How can one antibody satisfy a surface that mixes aromatic rings, charges of both signs and exposed strand backbone? This site on a bacterial cupin domain-containing protein poses that problem, since covering nonpolar surface risks stripping water from polar groups that then need new partners.

The target: MKNWPIWEKEVSKFDWEYNGNEECLILDGEVTVETDEGNFKIKPGDFVTFKDGLKCVWDVKKNIRKHYNFK

The starting antibody Fv: VH: QVQLQQSGPGLVKPSQTLSLTCGISGDAIMRVGDRWNWLRQSPSRGLEWLGRTYYYNRWVNDYAVSMKSRITINPDTSRNQFSLQLNSVTPEDTAVYYCARYNAGDDDDDDDDPGVWGRGTLVTVSS VL: QSVLTQPPSASGTPGQRVTISCSGSSSTIGGNGVNWYQQVPGKPPKLLIYYDGDRPSGVSDRFSGSKSGTSASLAISGLQSEDEADYYCEAFDSSSESKVFGGGTKLTVL

Predicted complex (target, then binder):
Amino acid sequence: MKNWPIWEKEVSKFDWEYNGNEECLILDGEVTVETDEGNFKIKPGDFVTFKDGLKCVWDVKKNIRKHYNFK
Amino acid sequence: QVQLQQSGPGLVKPSQTLSLTCGISGDAIMRVGDRWNWLRQSPSRGLEWLGRTYYYNRWVNDYAVSMKSRITINPDTSRNQFSLQLNSVTPEDTAVYYCARYNAGDDDDDDDDPGVWGRGTLVTVSS
Amino acid sequence: QSVLTQPPSASGTPGQRVTISCSGSSSTIGGNGVNWYQQVPGKPPKLLIYYDGDRPSGVSDRFSGSKSGTSASLAISGLQSEDEADYYCEAFDSSSESKVFGGGTKLTVL
Repeated sequence: MKNWPIWEKEVSKFDWEYNGNEECLILDGEVTVETDEGNFKIKPGDFVTFKDGLKCVWDVKKNIRKHYNFK
Repeated sequence: QVQLQQSGPGLVKPSQTLSLTCGISGDAIMRVGDRWNWLRQSPSRGLEWLGRTYYYNRWVNDYAVSMKSRITINPDTSRNQFSLQLNSVTPEDTAVYYCARYNAGDDDDDDDDPGVWGRGTLVTVSS
Repeated sequence: QSVLTQPPSASGTPGQRVTISCSGSSSTIGGNGVNWYQQVPGKPPKLLIYYDGDRPSGVSDRFSGSKSGTSASLAISGLQSEDEADYYCEAFDSSSESKVFGGGTKLTVL
């Protein structure tokens, strides 16, 4: 994971549709991911996997930084 | 090391399109984590961010809200470069234009360079 | 009409510590990271500090950044004549979905 690139995103709200799985280690920030199955709060230290085909809304409350890897 | 080489005309007539290109050496434009920016600087408006392009599972473009109606930034992976097109220019678009690489995740070693800027291109918009 | 407000000038003598402030809002510094740039006349800006307080490996540890609430500060310790330059803060503004820069601070080393 330390060799995974870092992605950051500023405070914003945007739609996203996953093409492929994404694994993430959250380093900093605060995000709510809104999905058809509910809203998920993501915080520093979380390891999260987003599955291929997920349609969601990223609601970034504080600038997020994360290690990420697409499979 | 990463170097950026800007090219494009320095004189553009009002109402025409400003076109600039930024060539990249020492890095690949699709390198994960890289953000490829266009900016400009003028005495009257100071430093302004125009927009960026980057690869994150797909190409993503972010444009300054003030520029969205006039701006296009395109990556060109085959030439390892990215371009700026700014439509319908006026004399207020006269500035030094910069391209810049930003990668905040480039911190694995002491020689990281998270920010690299081109030398700048003065573009004058005048009749 | 900069969204980020900096003093237009600052000064110090060699060896002193100087701070440059950057005042923003909840839509800028309050939620987003702050970058600092140094610009010597005739050259492009050079990144000094990113994400509030991180320093590129080629930048002297005399430069440090900090953030409190909606304000940020660049500190330069052990001031040297080559520190004479313009300094800019930068942050993303979520209200305009754009990166914005402060108006710059001209630092004079006396």

Binder residues are marked HC (heavy chain) or LC (light chain), and unmarked residues are the target's. Numbering is sequential along each chain. All structures and effects come from comparing computed models of the interface, and none is measured.

## Two positions in CDR-L2

What follows from LC Tyr51→Leu and LC Asp54→Gln?

The pair is predicted to diminish binding. Originally, LC Tyr51 hydrogen-bonds to Asp28 and lies against Arg65, which forms a salt bridge with LC Asp54. Losing both hydroxyl and charge plausibly hurts, but the candidate cannot be placed reliably. The starting design remains the running best.

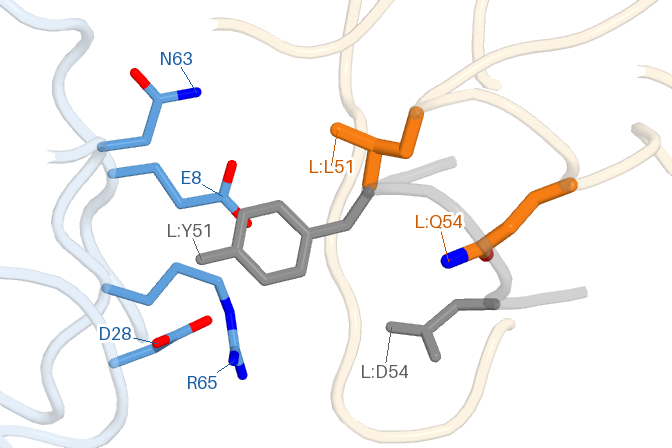
LC Tyr51→Leu and LC Asp54→Gln near Asp28 and Arg65, with old side chains gray, new ones orange and target residues blue. The close-ups each come from a single predicted structure, whose polar contacts are dashed; only those that persist from model to model count as bonds in the text.

## Two amides

How do HC Arg35→Asn in CDR-H1 and LC Gly33→Gln in CDR-L1 fare?

Predicted binding hardly moves, and neither is kept. LC Gln33 settles against Asn63, but HC Asn35 loses the arginine's hydrogen bond to the Glu8 backbone, and LC Asn32 leaves Glu10. Gain and losses may cancel.

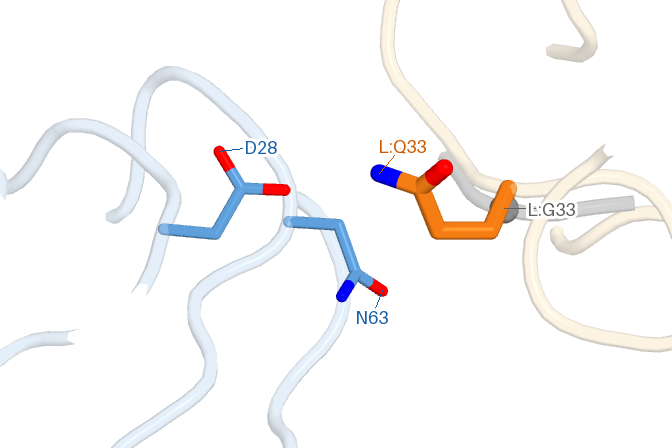
LC Gly33→Gln beside Asp28 and Asn63.

## CDR-H1 and CDR-H3 together

What about HC Arg35→Tyr with HC Gly105→Ile?

This candidate is predicted to boost binding greatly and becomes the running best. HC Tyr35 preserves the bond to the Glu8 backbone, while HC Ile105 takes over from HC Ala104 in making a backbone hydrogen bond to Arg65. Nearby, HC Tyr102 now bonds to and covers Glu8, and HC Ala104 meets Ile6. CDR-H3 seems better seated, though neither substitution can claim that alone.

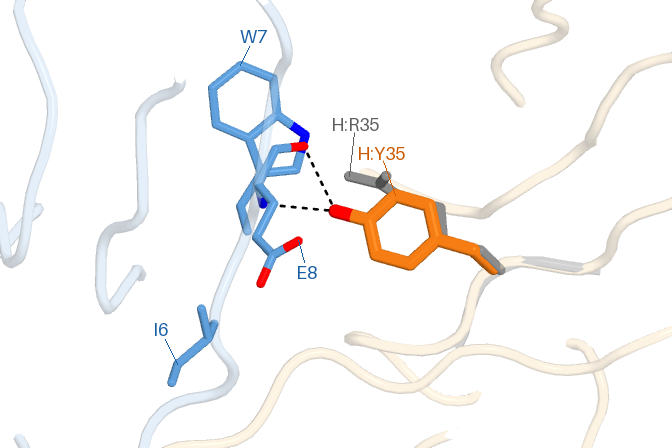
HC Arg35→Tyr alongside Ile6, Trp7 and Glu8.

## A reversion and a proline

Suppose HC Tyr35→Arg accompanies HC Pro114→Leu in CDR-H3: what happens?

Sharply diminished binding is predicted. The arginine still bonds to the Glu8 backbone, and HC position 114 has no lasting contact either way. Yet HC Tyr102 loses its packing with Glu8, HC Ala104 leaves Ile6, and the LC Asp54 salt bridge breaks. Either substitution could be shifting the neighbouring loops.

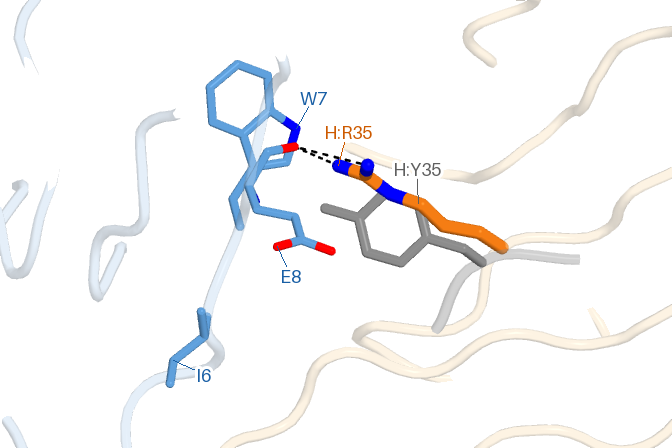
HC Tyr35→Arg alongside Ile6, Trp7 and Glu8.

## Glycines in CDR-H1 and CDR-L1

What comes of HC Val32→Gly plus LC Gly33→Leu?

Together they are predicted to boost binding, and both join the running best. HC Gly32 largely gives up Pro5, whereas LC Leu33 rests against Asn63, which glycine only grazed. LC Tyr51 trades its hydrogen bond to Asp28 for one to Glu8, and LC Gly31 loses a backbone bond to Asn63. The new contacts apparently outweigh those surrendered.

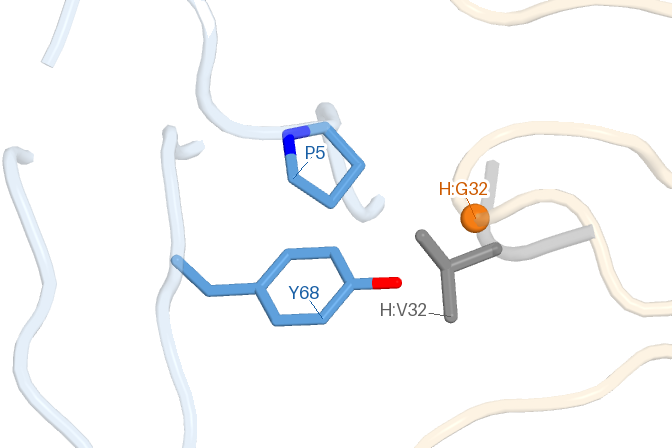
HC Val32→Gly near Pro5 and Tyr68.

## Rings in both CDR3 loops

Do HC Ala104→Trp and LC Phe92→Tyr make a difference?

They are predicted to diminish binding. HC Trp104 hydrogen-bonds to Glu8, whereas the alanine lay against Ile6, and LC Tyr92 stays on Glu10. Despite new contacts elsewhere, HC Tyr102 loses Glu8 and HC Ile105 loses Arg65, suggesting that the large indole disturbs CDR-H3.

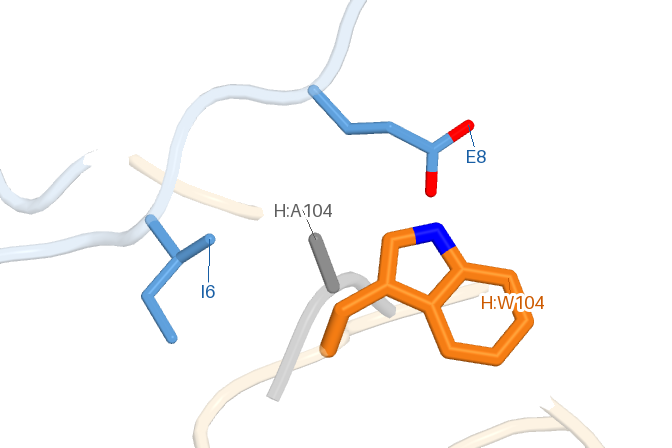
HC Ala104→Trp beside Ile6 and Glu8.

## Two branched side chains

How does binding respond to HC Tyr56→Leu in CDR-H2 and LC Ser94→Ile in CDR-L3?

It is predicted to diminish. HC Leu56 still touches Trp7, Trp16, Tyr68 and Phe70, but cannot reproduce the tyrosine's hydrogen bonds to Glu22 and Lys66. Since LC Ile94 retains contact with Val11, the missing tyrosine hydroxyl is the likelier cause.

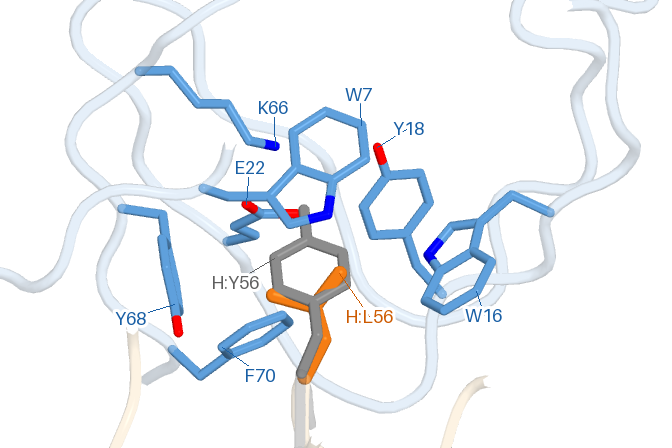
HC Tyr56→Leu among Trp7, Trp16, Glu22, Lys66, Tyr68 and Phe70.

## Size in CDR-H1

What do HC Gly32→Asn and HC Tyr35→Trp do?

The prediction is diminished binding. HC Asn32 reaches Pro5, and HC Trp35 lies against Trp7 and Glu8, but the hydrogen bond to the Glu8 backbone disappears, as does packing between LC Asn32 and Val11. Extra surface may be poor compensation for a well-placed polar bond.

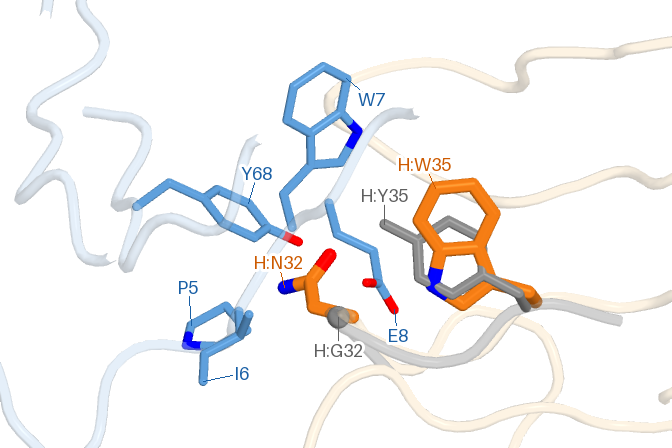
HC Tyr35→Trp and HC Gly32→Asn near Pro5, Trp7 and Glu8.

## Tyrosines in CDR-H2 and CDR-H3

Where do HC Tyr56→Asp and HC Tyr102→Ile lead?

They are predicted to diminish binding severely, and no trustworthy arrangement emerges. Aspartate would bring a negative charge into the aromatic cluster near Glu22, while isoleucine cannot supply the side-chain bond to Glu8. Either could contribute.

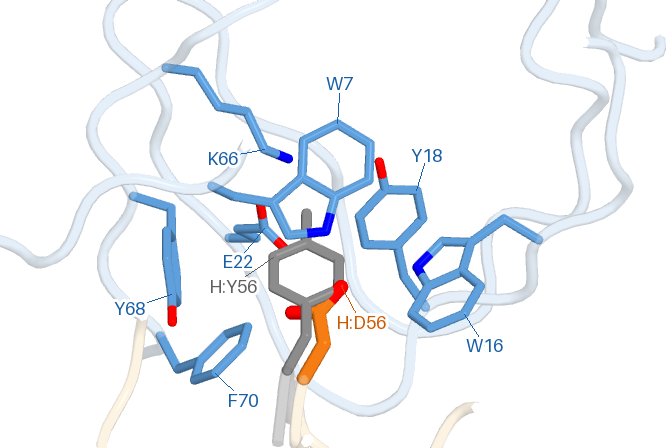
HC Tyr56→Asp among Trp7, Trp16, Glu22, Lys66 and Phe70.

## Tyrosines in CDR-H1 and CDR-H2

And what of HC Tyr35→Phe with HC Tyr56→Lys?

Predicted binding diminishes steeply, with the new contacts too uncertain to read. Phenylalanine has no hydroxyl to offer the Glu8 backbone. Lysine might pair with Glu22, but it lacks a ring for the aromatic cluster and could repel Lys66.

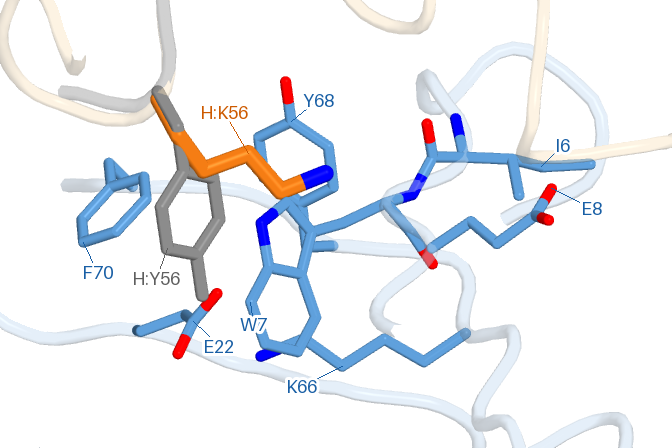
HC Tyr56→Lys, overlaid on the earlier design's pose, near Trp7, Glu22 and Lys66.

## Lysines in CDR-H3

What is the effect of HC Tyr102→Lys and HC Asp112→Lys?

Binding is predicted to hold about level, so the running best stands. HC Lys102 only brushes Glu8, and HC position 112 remains unengaged. HC Tyr35 and HC Ala104 close against Glu8, perhaps compensating for the lost ring and hydrogen bond.

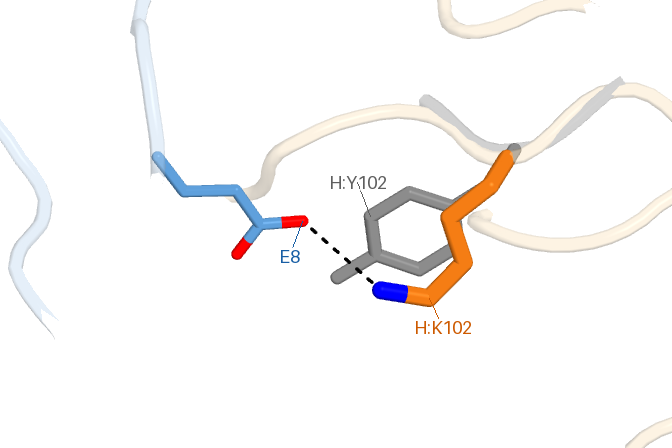
HC Tyr102→Lys beside Glu8.

## Both CDR1 loops

How does a candidate with HC Asp34→Asn and LC Gly31→Val compare?

A boost in binding is predicted, making it the running best. LC Val31 gives Val11 a nonpolar partner where glycine offered little. LC Ser94 also gains a hydrogen bond to the Val11 backbone, and HC Ala104 meets Glu8. HC position 34 makes no stable contact before or after, although removing its charge may matter indirectly.

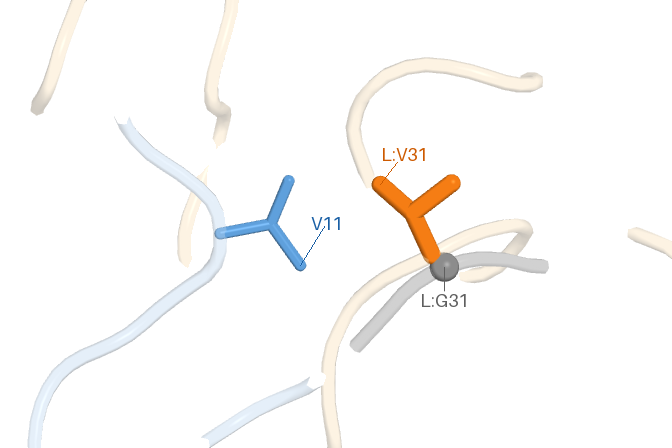
LC Gly31→Val beside Val11.

## Position 32 on each chain

What results from HC Gly32→Val and LC Asn32→Tyr?

This combination is predicted to diminish binding greatly and yields no dependable complex. In the running best, LC Asn32 fits against Val11 and bonds to its backbone, a role tyrosine may be too bulky to fill. Earlier designs accommodate HC Val32, so suspicion falls mainly on the LC substitution.

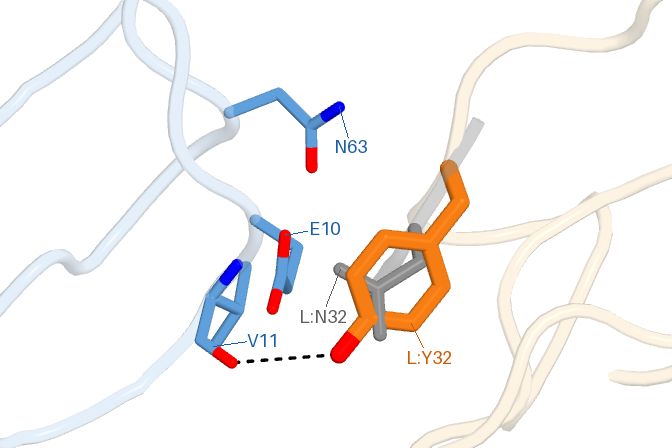
LC Asn32→Tyr near Glu10, Val11 and Asn63.

## Aromatics in CDR-H2

How do HC Asn57→Tyr and HC Val60→Trp perform?

Modelled binding is much diminished. Both rings reach Trp16, and HC Tyr57 bonds to Glu22 in place of the asparagine's bond to the Asn19 backbone. Meanwhile HC Arg58 loses Trp16 and the Glu17 backbone, and HC Tyr56 loses packing with Lys66. The rings appear to displace useful neighbours.

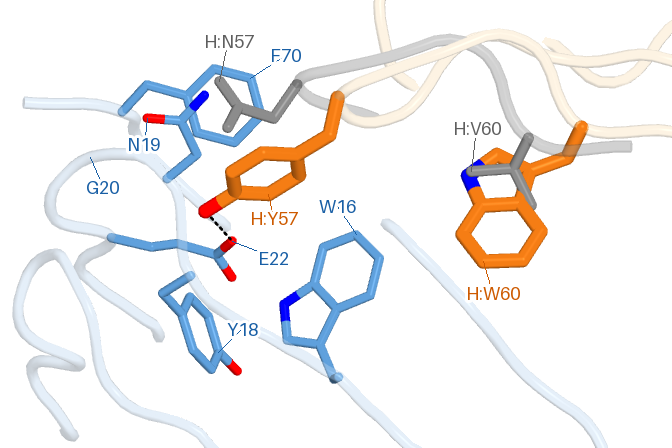
HC Asn57→Tyr and HC Val60→Trp near Trp16, Asn19, Glu22 and Phe70.

## Charge in CDR-H3

Do HC Asn103→Arg and HC Asp112→Lys change anything?

Predicted binding is essentially unchanged, and neither is carried forward. The two positions lack persistent target contacts before and after, which probably explains the indifference to charge.

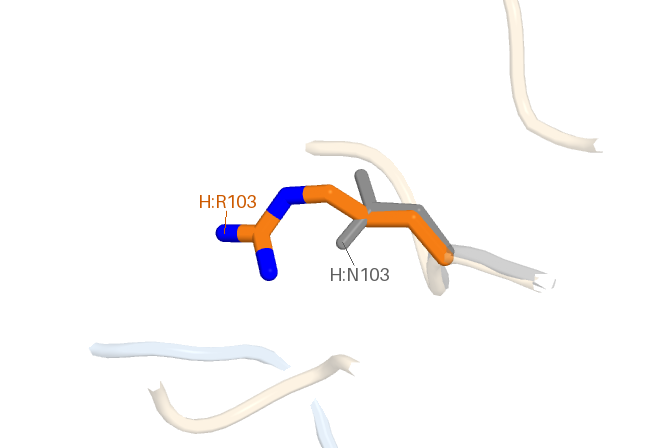
HC Asn103→Arg, with no target residue close enough to draw.

## Serine and isoleucine

What happens with HC Gly33→Ser in CDR-H1 and HC Val60→Ile in CDR-H2?

The prediction is a near tie, leaving the running best in place. HC Ser33 adds a hydrogen bond to the Ile6 backbone, and HC Ile60 covers Trp16 as valine does. HC Ala104 slips off Glu8, possibly offsetting the gain.

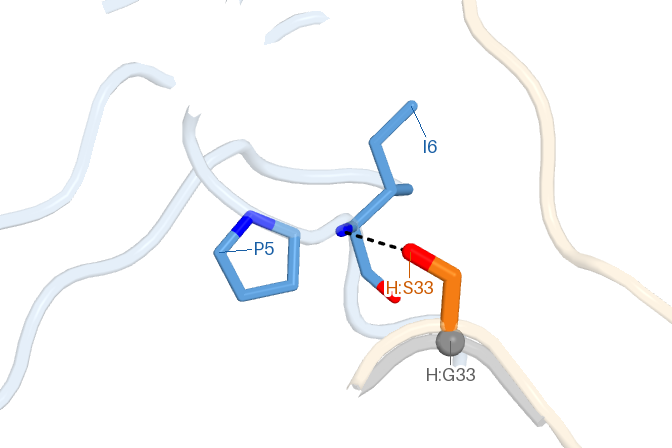
HC Gly33→Ser beside Pro5 and Ile6.

## A tyrosine on each chain

What is the verdict on HC Tyr102→Leu with LC Tyr51→Phe?

These substitutions are predicted to diminish binding. HC Leu102 lets go of Glu8, while LC Phe51 stays against Arg65 but forfeits hydrogen bonds to both Glu8 and Arg65. Glu8 thus loses two donors at once, which may be harder to absorb than the loss of HC Tyr102 in the lysine candidate.

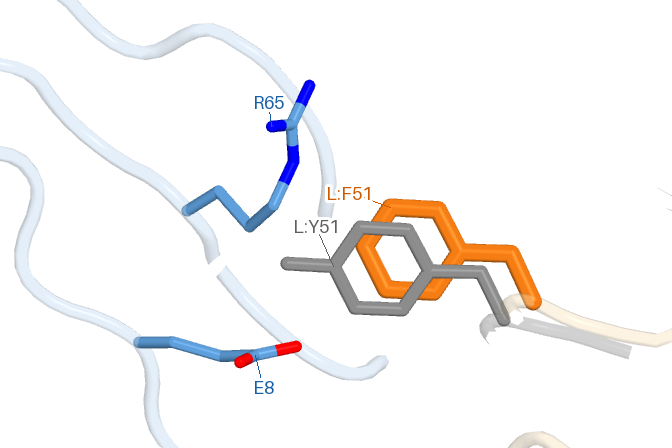
LC Tyr51→Phe beside Glu8 and Arg65.

## What this target wants

The overall best, predicted to bind far better than the start, carries HC Val32→Gly, HC Asp34→Asn, HC Arg35→Tyr, HC Gly105→Ile, LC Gly31→Val and LC Gly33→Leu.

Its sequence: VH: QVQLQQSGPGLVKPSQTLSLTCGISGDAIMRGGNYWNWLRQSPSRGLEWLGRTYYYNRWVNDYAVSMKSRITINPDTSRNQFSLQLNSVTPEDTAVYYCARYNAIDDDDDDDDPGVWGRGTLVTVSS VL: QSVLTQPPSASGTPGQRVTISCSGSSSTIGVNLVNWYQQVPGKPPKLLIYYDGDRPSGVSDRFSGSKSGTSASLAISGLQSEDEADYYCEAFDSSSESKVFGGGTKLTVL

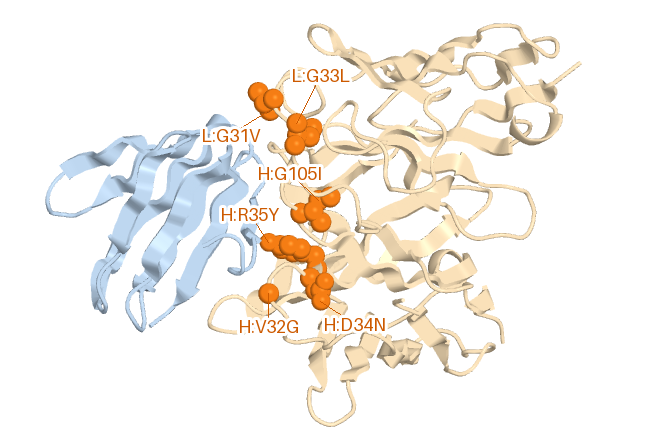
The final complex, with the target pale blue, the binder pale orange and side chains that differ from the start as orange spheres.

Because the substitutions come in pairs, preferences at single positions are inferences. The predictions favor tyrosine where a ring can also deliver a hydrogen bond: HC Tyr56 in the aromatic cluster with Glu22 and Lys66, HC Tyr35 at the Glu8 backbone, and LC Tyr51 at Glu8 and Arg65. HC Tyr102 also serves Glu8 but seems more replaceable.

They also favor modest nonpolar side chains, with LC Val31 on Val11, LC Leu33 on Asn63, HC Ala104 on Ile6 next to HC Ile105, and valine or isoleucine at HC position 60 on Trp16. Compact polar residues suit the exposed backbone, namely LC Asn32 and LC Ser94 at Val11 and HC Asn57 at Asn19. Salt bridges from HC Arg52 to Glu10, HC Asp62 to Lys9 and HC Asp107 to Arg65 complete the modelled interface, though no candidate tests them.

The predictions argue against replacing HC Tyr56, especially with a charged residue, against stripping Glu8 of several partners, and against forcing large rings into HC positions 57, 60 and 104 or LC position 32.